Shaping a minibinder against an SH3 domain-containing protein

A proline in a loop, followed by a glycine, is the landmark of this site. Beside it run strands bearing valine, alanine, threonine and phenylalanine, and another loop adds a glutamate. The target is an SH3 domain-containing protein from Gammaproteobacteria, possibly one domain of a longer chain, and the binder is a helical miniprotein of 86 residues. Every structure and outcome here is a computational prediction, and none comes from an assay.

Target sequence: MKYIVTEQHRSEYPEPISFSKGAVLAIGERYEGKEGWDNWYFCTTPGHAGGWVPGQVIERLPGEGGRALEDYCARELDVDPGELLEGGRQLNGWVWCHKGDLAGWVPLAVVRKQD

Starting binder: NSNESIDELIKRLKKAIKDPDATLDEVIDVLKKLEEKFANDPDMVKFLKIEIKRFEKQKKESGSNGLDSRDRFFVKAAVVLAKALQ

Co-folded model of the target and the binder:
């Protein structure tokens, strides 16, 4: 799917959490902040300070531990109006996009589909 | 090097999570000892160093030695990861 950027977006998280399928996670509280951020959980994993993770990619285990159901990276892609992106998976109002060799999440609110 | 086992260190963290009088000093001490136990696991060491620095900064800036609810979540995270990786 092709997208064209309509608004600037800049990443606010210089060290995004990432993990591979099967990684050990500590799963924390569900995000209860601003509207539109449904189904996000704060997680920690070895090697990272922590970050917000879509509930779709994690599995809660007995006790308070968790496991990654798939590879995930929380990296966001910096974009400017007029840029053309190749978009793929959508999760919770974000789309995973490619801009040349760079890849990351972009808010759906800052792009439109290009038919 | 501590004579306490990983299991004993985990028990101390679990107790601190539930103890309203638990202190940042006690938690930091336990996390430093866990770091020594996990010295051969670079990712776990990195996690523990980040947590220790966060607690030390909080203690310095707040002037308080008490644990708030956010502190208790990070202590719980250390318990979960230590149990899974030992």
């Amino acid at each position: 799917m092709k997208y064209i950027v309509t608004e600037q977006h800049r990443s606010e998280y210089p060290e995004p959490i990432s993990f591979s399928k099967g990684a050990v996670l500590a799963i924390g509280e569900r995000y209860e902040g601003k509207e539109g951020w449904d189904n996000w959980y704060f997680c920690t994993t070895p090697g990272h300070a922590g970050g917000w993770v879509p509930g779709q990619v994690i599995e809660r285990l007995p006790g308070e531990g968790g496991r990654a159901l798939e590879d995930y990276c929380a990296r966001e892609l910096d974009v400017d109006p007029g840029e053309l992106l190749e978009g793929g998976r959508q999760l919770n109002g974000w789309v995973w996009c490619h801009k040349g060799d760079l890849a990351g999440w972009v808010p759906l609110a800052v792009v439109r589909k290009q038919d | 090097n501590s004579n306490e086992s990983i299991d004993e260190l985990i028990k101390r963290l679990k107790k601190a999570i539930k103890d309203p009088d638990a202190t940042l000093d006690e938690v930091i001490d336990v996390l430093k000892k866990l770091e020594e136990k996990f010295a051969n696991d670079p990712d776990m060491v990195k996690f523990l160093k980040i947590e220790i620095k966060r607690f030390e900064k909080q203690k310095k800036e707040s002037g308080s030695n008490g644990l708030d609810s956010r502190d208790r979540f990070f202590v719980k995270a250390a318990v979960v990861l230590a149990k899974a990786l030992q």

At the outset, binder helix 3 lies along the target loop containing P46, with binder D43 and K46 hydrogen-bonding to the backbone of target G47. Helix 4 covers the strands from target V24 to F42 and T44, and its K76 forms a salt bridge with target E64. Each round makes one substitution in the binder and is compared with the best design so far.

Round 1. What happens when F47R puts arginine in helix 3? Result: predicted binding is reduced. The phenylalanine only grazes the target stretch from T44 to H48, and with arginine the complex can no longer be modelled with confidence. That stretch has no acidic side chain, so a positive charge probably finds little to compensate for its partial burial.

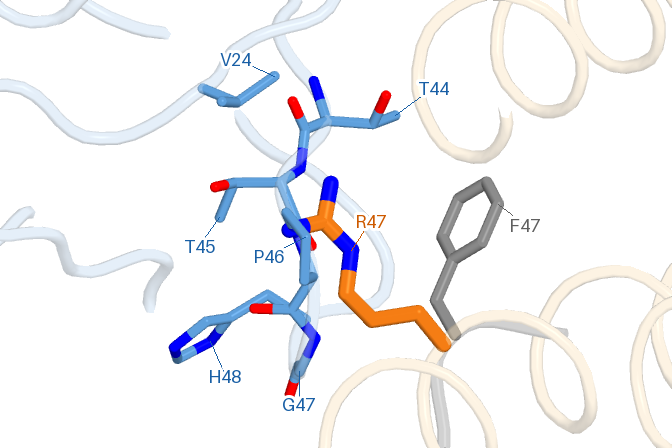
F47R laid onto the earlier design's pose near target T44, P46 and H48, with the old side chain gray, the new one orange and target residues blue. Only one of the repeated predictions is pictured each time, with dashes for its possible hydrogen bonds; a bond that most other predictions lack is treated as absent in the text.

Round 2. How does I50M, one turn along the same helix, fare? Result: predicted binding is essentially unchanged. Both side chains rest against target A49. A lone methyl group offers little surface, and either hydrophobic residue seems able to cover it.

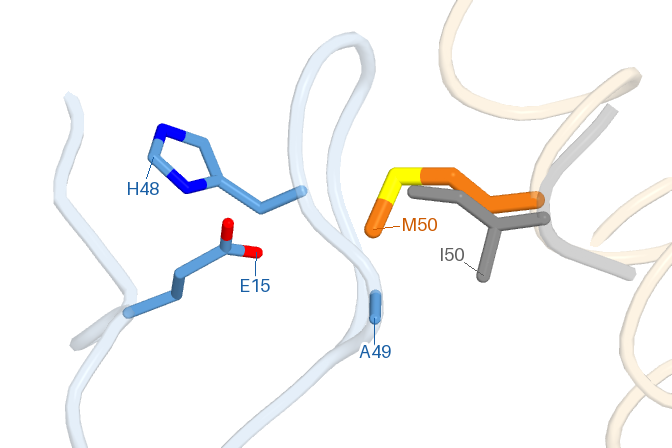
I50M with target E15, H48 and A49.

Round 3. What does an aromatic ring do in helix 4, with V80F? Result: predicted affinity decreases. Valine sits against target A26, E64 and G65, whereas the phenylalanine variant has no reliable placement on the target. The space between strand and loop may be too tight for a rigid ring.

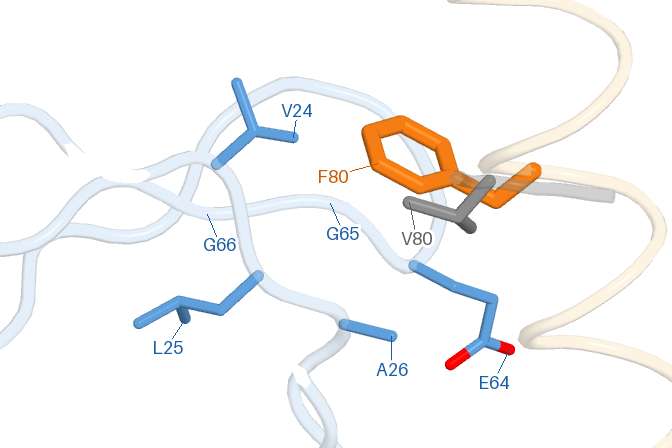
V80F with target A26, E64 and G65.

Round 4. What if F73Q trades a ring in helix 4 for an amide? Result: predicted binding stays about level. Phenylalanine lies on target I27, G28 and F42, while glutamine merely brushes E29, and binder V80 also loses target G65. The contacts do not explain why these losses cost so little. Phenylalanine stays.

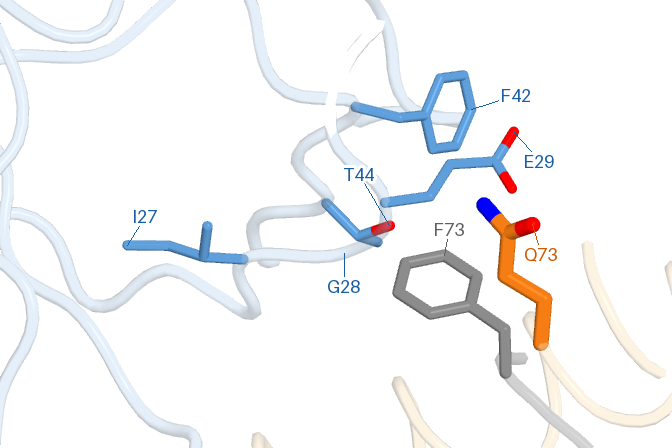
F73Q with target I27, G28, E29 and F42.

Round 5. How does the site respond to L81F, also in helix 4? Result: the variant outperforms the starting design in silico. Leucine touches target V24, L25, T45 and P46; phenylalanine keeps these and extends to A26 and T44. Target A26 also gains binder F73 as a partner while losing V80. A broad, flat ring probably covers this largely nonpolar patch more completely. L81F is carried forward.

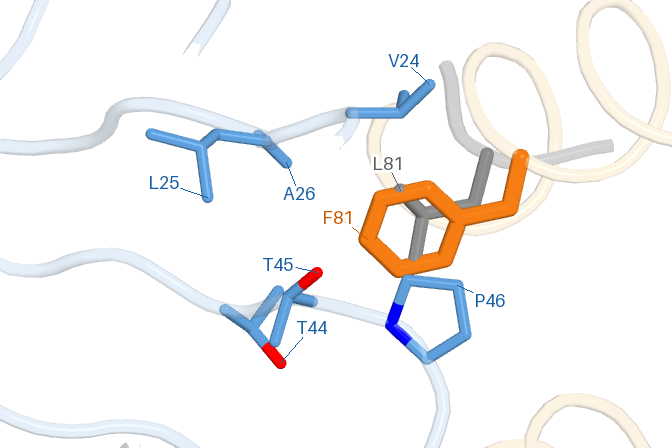
L81F with target V24, L25, A26, T44, T45 and P46.

Round 6. What comes of adding a single carbon next door, with V80I? Result: predicted affinity increases. Valine by now touches only target E64 and G65, and isoleucine reaches A26 again. Taken with round 3, this suggests room for a slightly longer branched chain but not for a ring. V80I joins the best design so far.

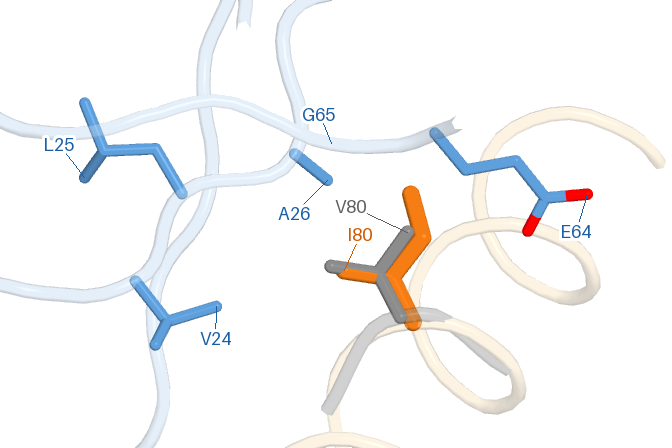
V80I with target A26, E64 and G65.

Round 7. What does F47W do in helix 3? Result: predicted binding is improved. Where phenylalanine only skims the surface, tryptophan settles against target T44 and P46 and forms a hydrogen bond to T44. An indole offers both a wide nonpolar face and an NH donor, which plausibly suits a proline beside a threonine. F47W is kept.

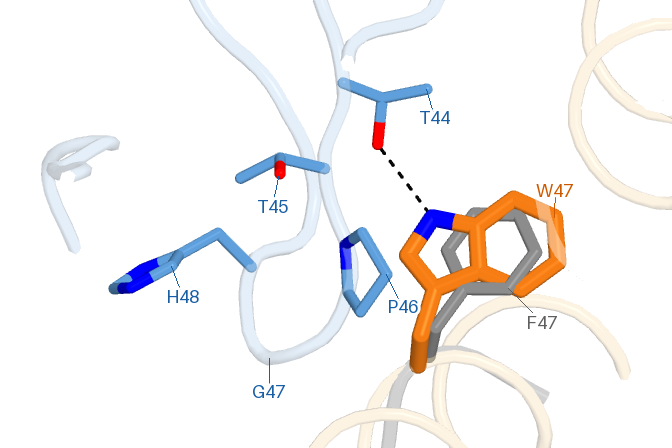
F47W with target T44, T45, P46, G47 and H48.

Round 8. What follows when D43A removes a charge from helix 3? Result: predicted affinity hardly moves. Alanine gives up packing against target G47 but retains P46 and the hydrogen bond to G47. That bond joins backbone to backbone, so it needs no carboxylate. Aspartate remains.

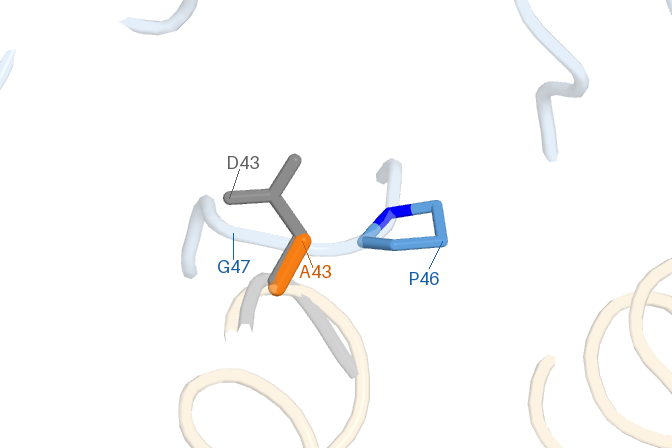
D43A with target P46 and G47.

Round 9. How does L85Y fare at the end of helix 4? Result: in silico, it performs much like the best design so far. Leucine now has only a glancing contact with target P46, while tyrosine lies against both V24 and P46. Binder M44 also picks up target P46, and binder I80 picks up E64. Added contact at the rim apparently counts for little, and leucine stays.

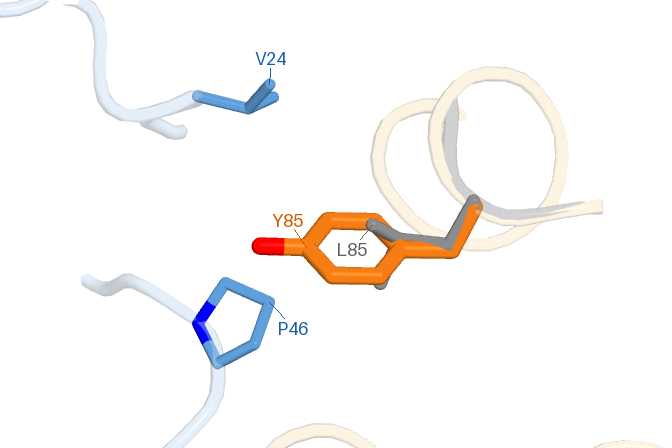
L85Y with target V24 and P46.

Round 10. What if W47Q places glutamine in helix 3? Result: predicted affinity decreases sharply. Tryptophan packs against target T44 and P46 and hydrogen-bonds to T44, but with glutamine no dependable complex emerges. Glutamine and arginine can both donate hydrogen bonds, so a donor alone seems insufficient; the aromatic surface probably matters.

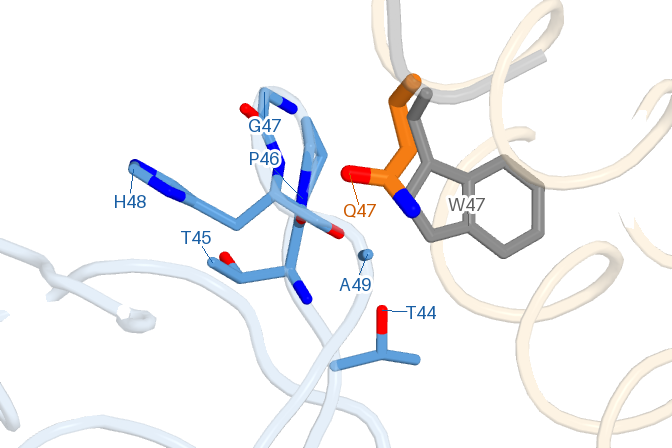
W47Q laid onto the earlier design's pose near target T44, P46 and H48.

Round 11. What does K33S do in helix 2? Result: predicted binding is about the same. Neither lysine nor serine makes lasting contact with the target, which likely explains the indifference. The substitution is not adopted.

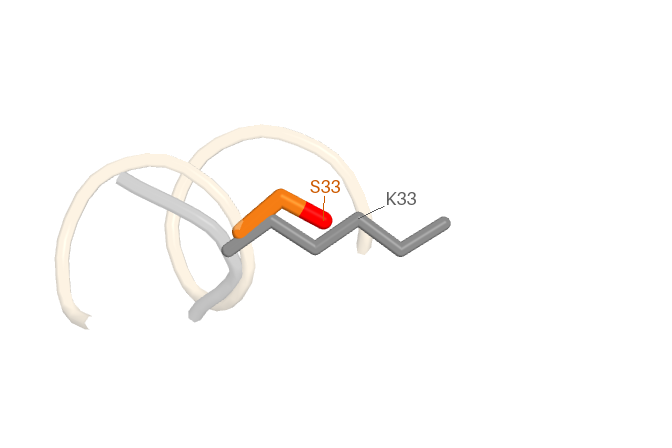
K33S, with no target residue close enough to be drawn.

Round 12. How does E51M, a hydrophobic replacement for an acid in helix 3, turn out? Result: predicted affinity holds roughly steady. Both residues sit just within reach of target A49. Elsewhere, binder K76 regains its salt bridge with target E64, and binder W47 stops packing against T44. These shifts may offset each other or may simply be minor. Glutamate stays.

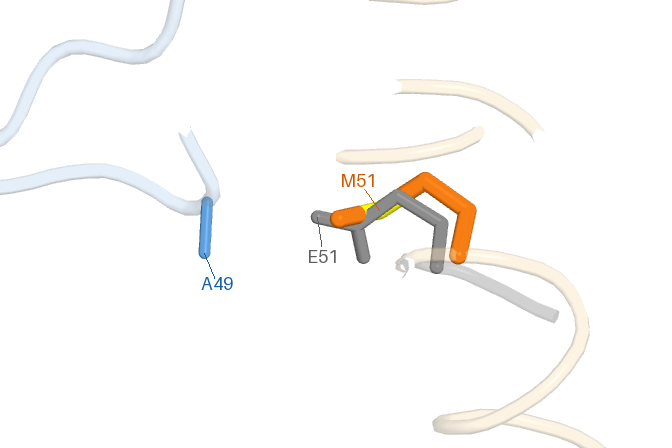
E51M with target A49.

Round 13. What does F73Q do in the present background? Result: predicted binding is greatly reduced. Phenylalanine now spans target A26, I27, G28, F42 and T44, and glutamine holds none of them. Binder W47 also loses its packing on target T44, and binder F74 loses F42 and T44. The same substitution was neutral in round 4, so the ring seems to have become part of an interdependent cluster. Which of the intervening substitutions brings this about is not isolated.

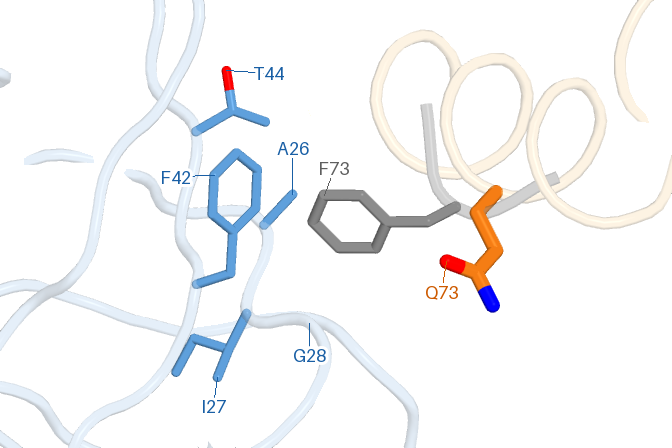
F73Q with target A26, I27, G28, F42 and T44.

Round 14. What happens when L85K brings a charge to the end of helix 4? Result: predicted binding is largely unchanged. Lysine lies against target P46, which leucine only brushes, and binder M44 meets P46 too. At this edge, lysine can presumably offer its carbon chain while its charge stays in water. It is not carried forward.

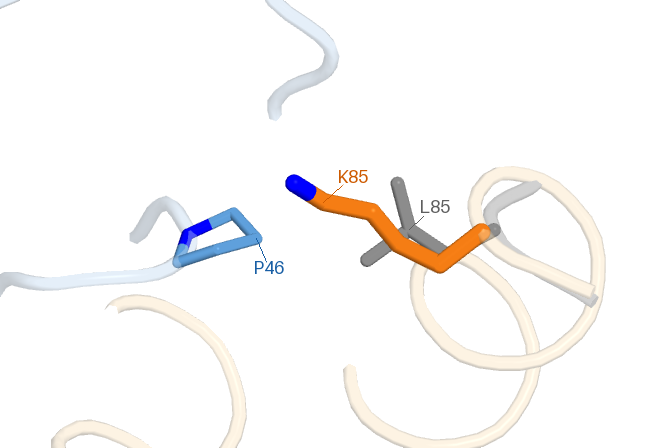
L85K with target P46.

Round 15. How does the design respond to F81A in helix 4? Result: it underperforms by a wide margin in silico. Phenylalanine covers target V24 to A26 and T44 to P46, and the alanine variant cannot be placed with confidence. The predicted order of phenylalanine, leucine and then alanine suggests that this patch needs substantial hydrophobic bulk.

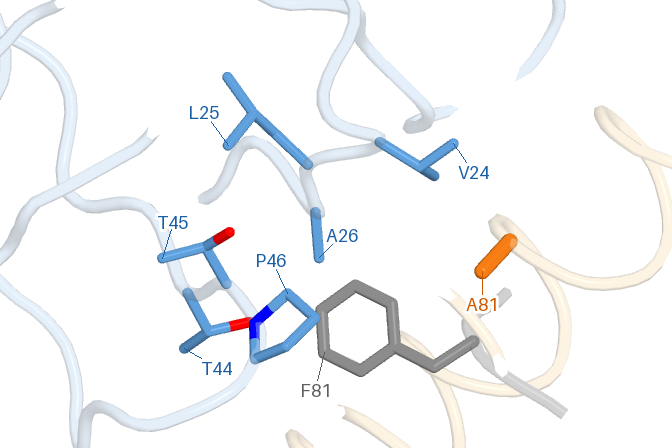
F81A with target V24, L25, A26, T44, T45 and P46.

Round 16. What does a large ring do at the end of helix 4, with L85W? Result: predicted affinity is little changed. Tryptophan replaces leucine's faint touch on target P46 with packing on V24 and P46, and binder M44 again reaches P46. Tyrosine, lysine and tryptophan all add contact here without a predicted gain, so the position appears permissive. Leucine stays.

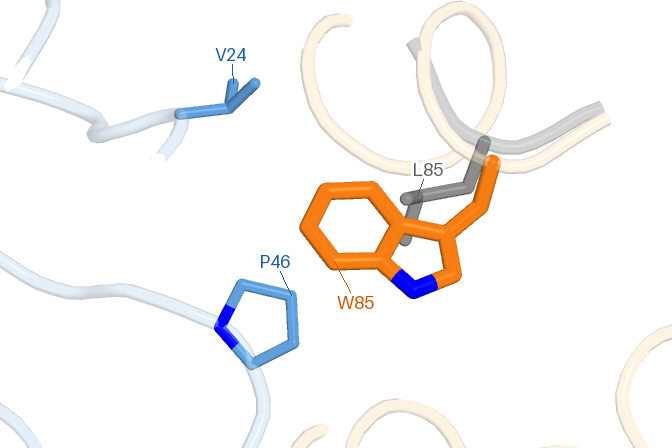
L85W with target V24 and P46.

The best design overall carries L81F, V80I and F47W, and it far outperforms the starting design in silico. Its interface is modelled with confidence, and the salt bridge to target E64 now comes from binder K83.

Final binder: NSNESIDELIKRLKKAIKDPDATLDEVIDVLKKLEEKFANDPDMVKWLKIEIKRFEKQKKESGSNGLDSRDRFFVKAAVIFAKALQ

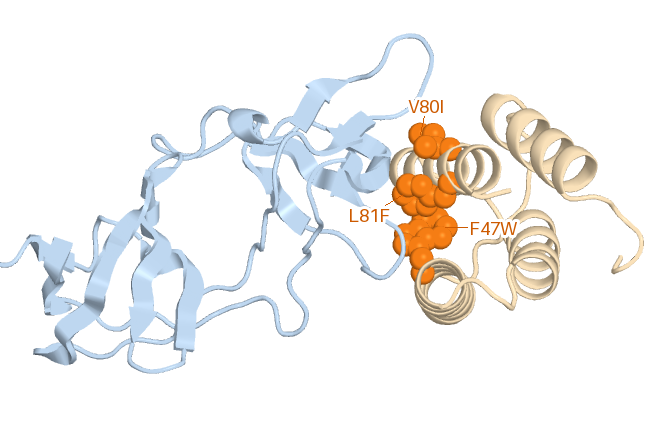
The final complex, with the target pale blue, the binder pale orange and the side chains that differ from the start as orange spheres.

What does this target want from a binder? The predictions favor an aromatic cluster around target T44. That means phenylalanine at binder position 81, spanning target V24 to P46, and tryptophan at 47, combining a nonpolar face with a hydrogen bond. Once the rest of the cluster is in place, they also favor keeping phenylalanine at 73, over target A26 to G28 and F42. Position 80 does best with a medium branched side chain, isoleucine, against target A26 and G65.

The hydrogen bonds to the backbone of target G47 persist in the final model, though their contribution is untested. Binder positions 33, 43, 50, 51 and 85 tolerate the substitutions tried, with no predicted benefit. The predictions argue against arginine or glutamine at 47, phenylalanine at 80, alanine at 81, and glutamine at 73 in the completed cluster.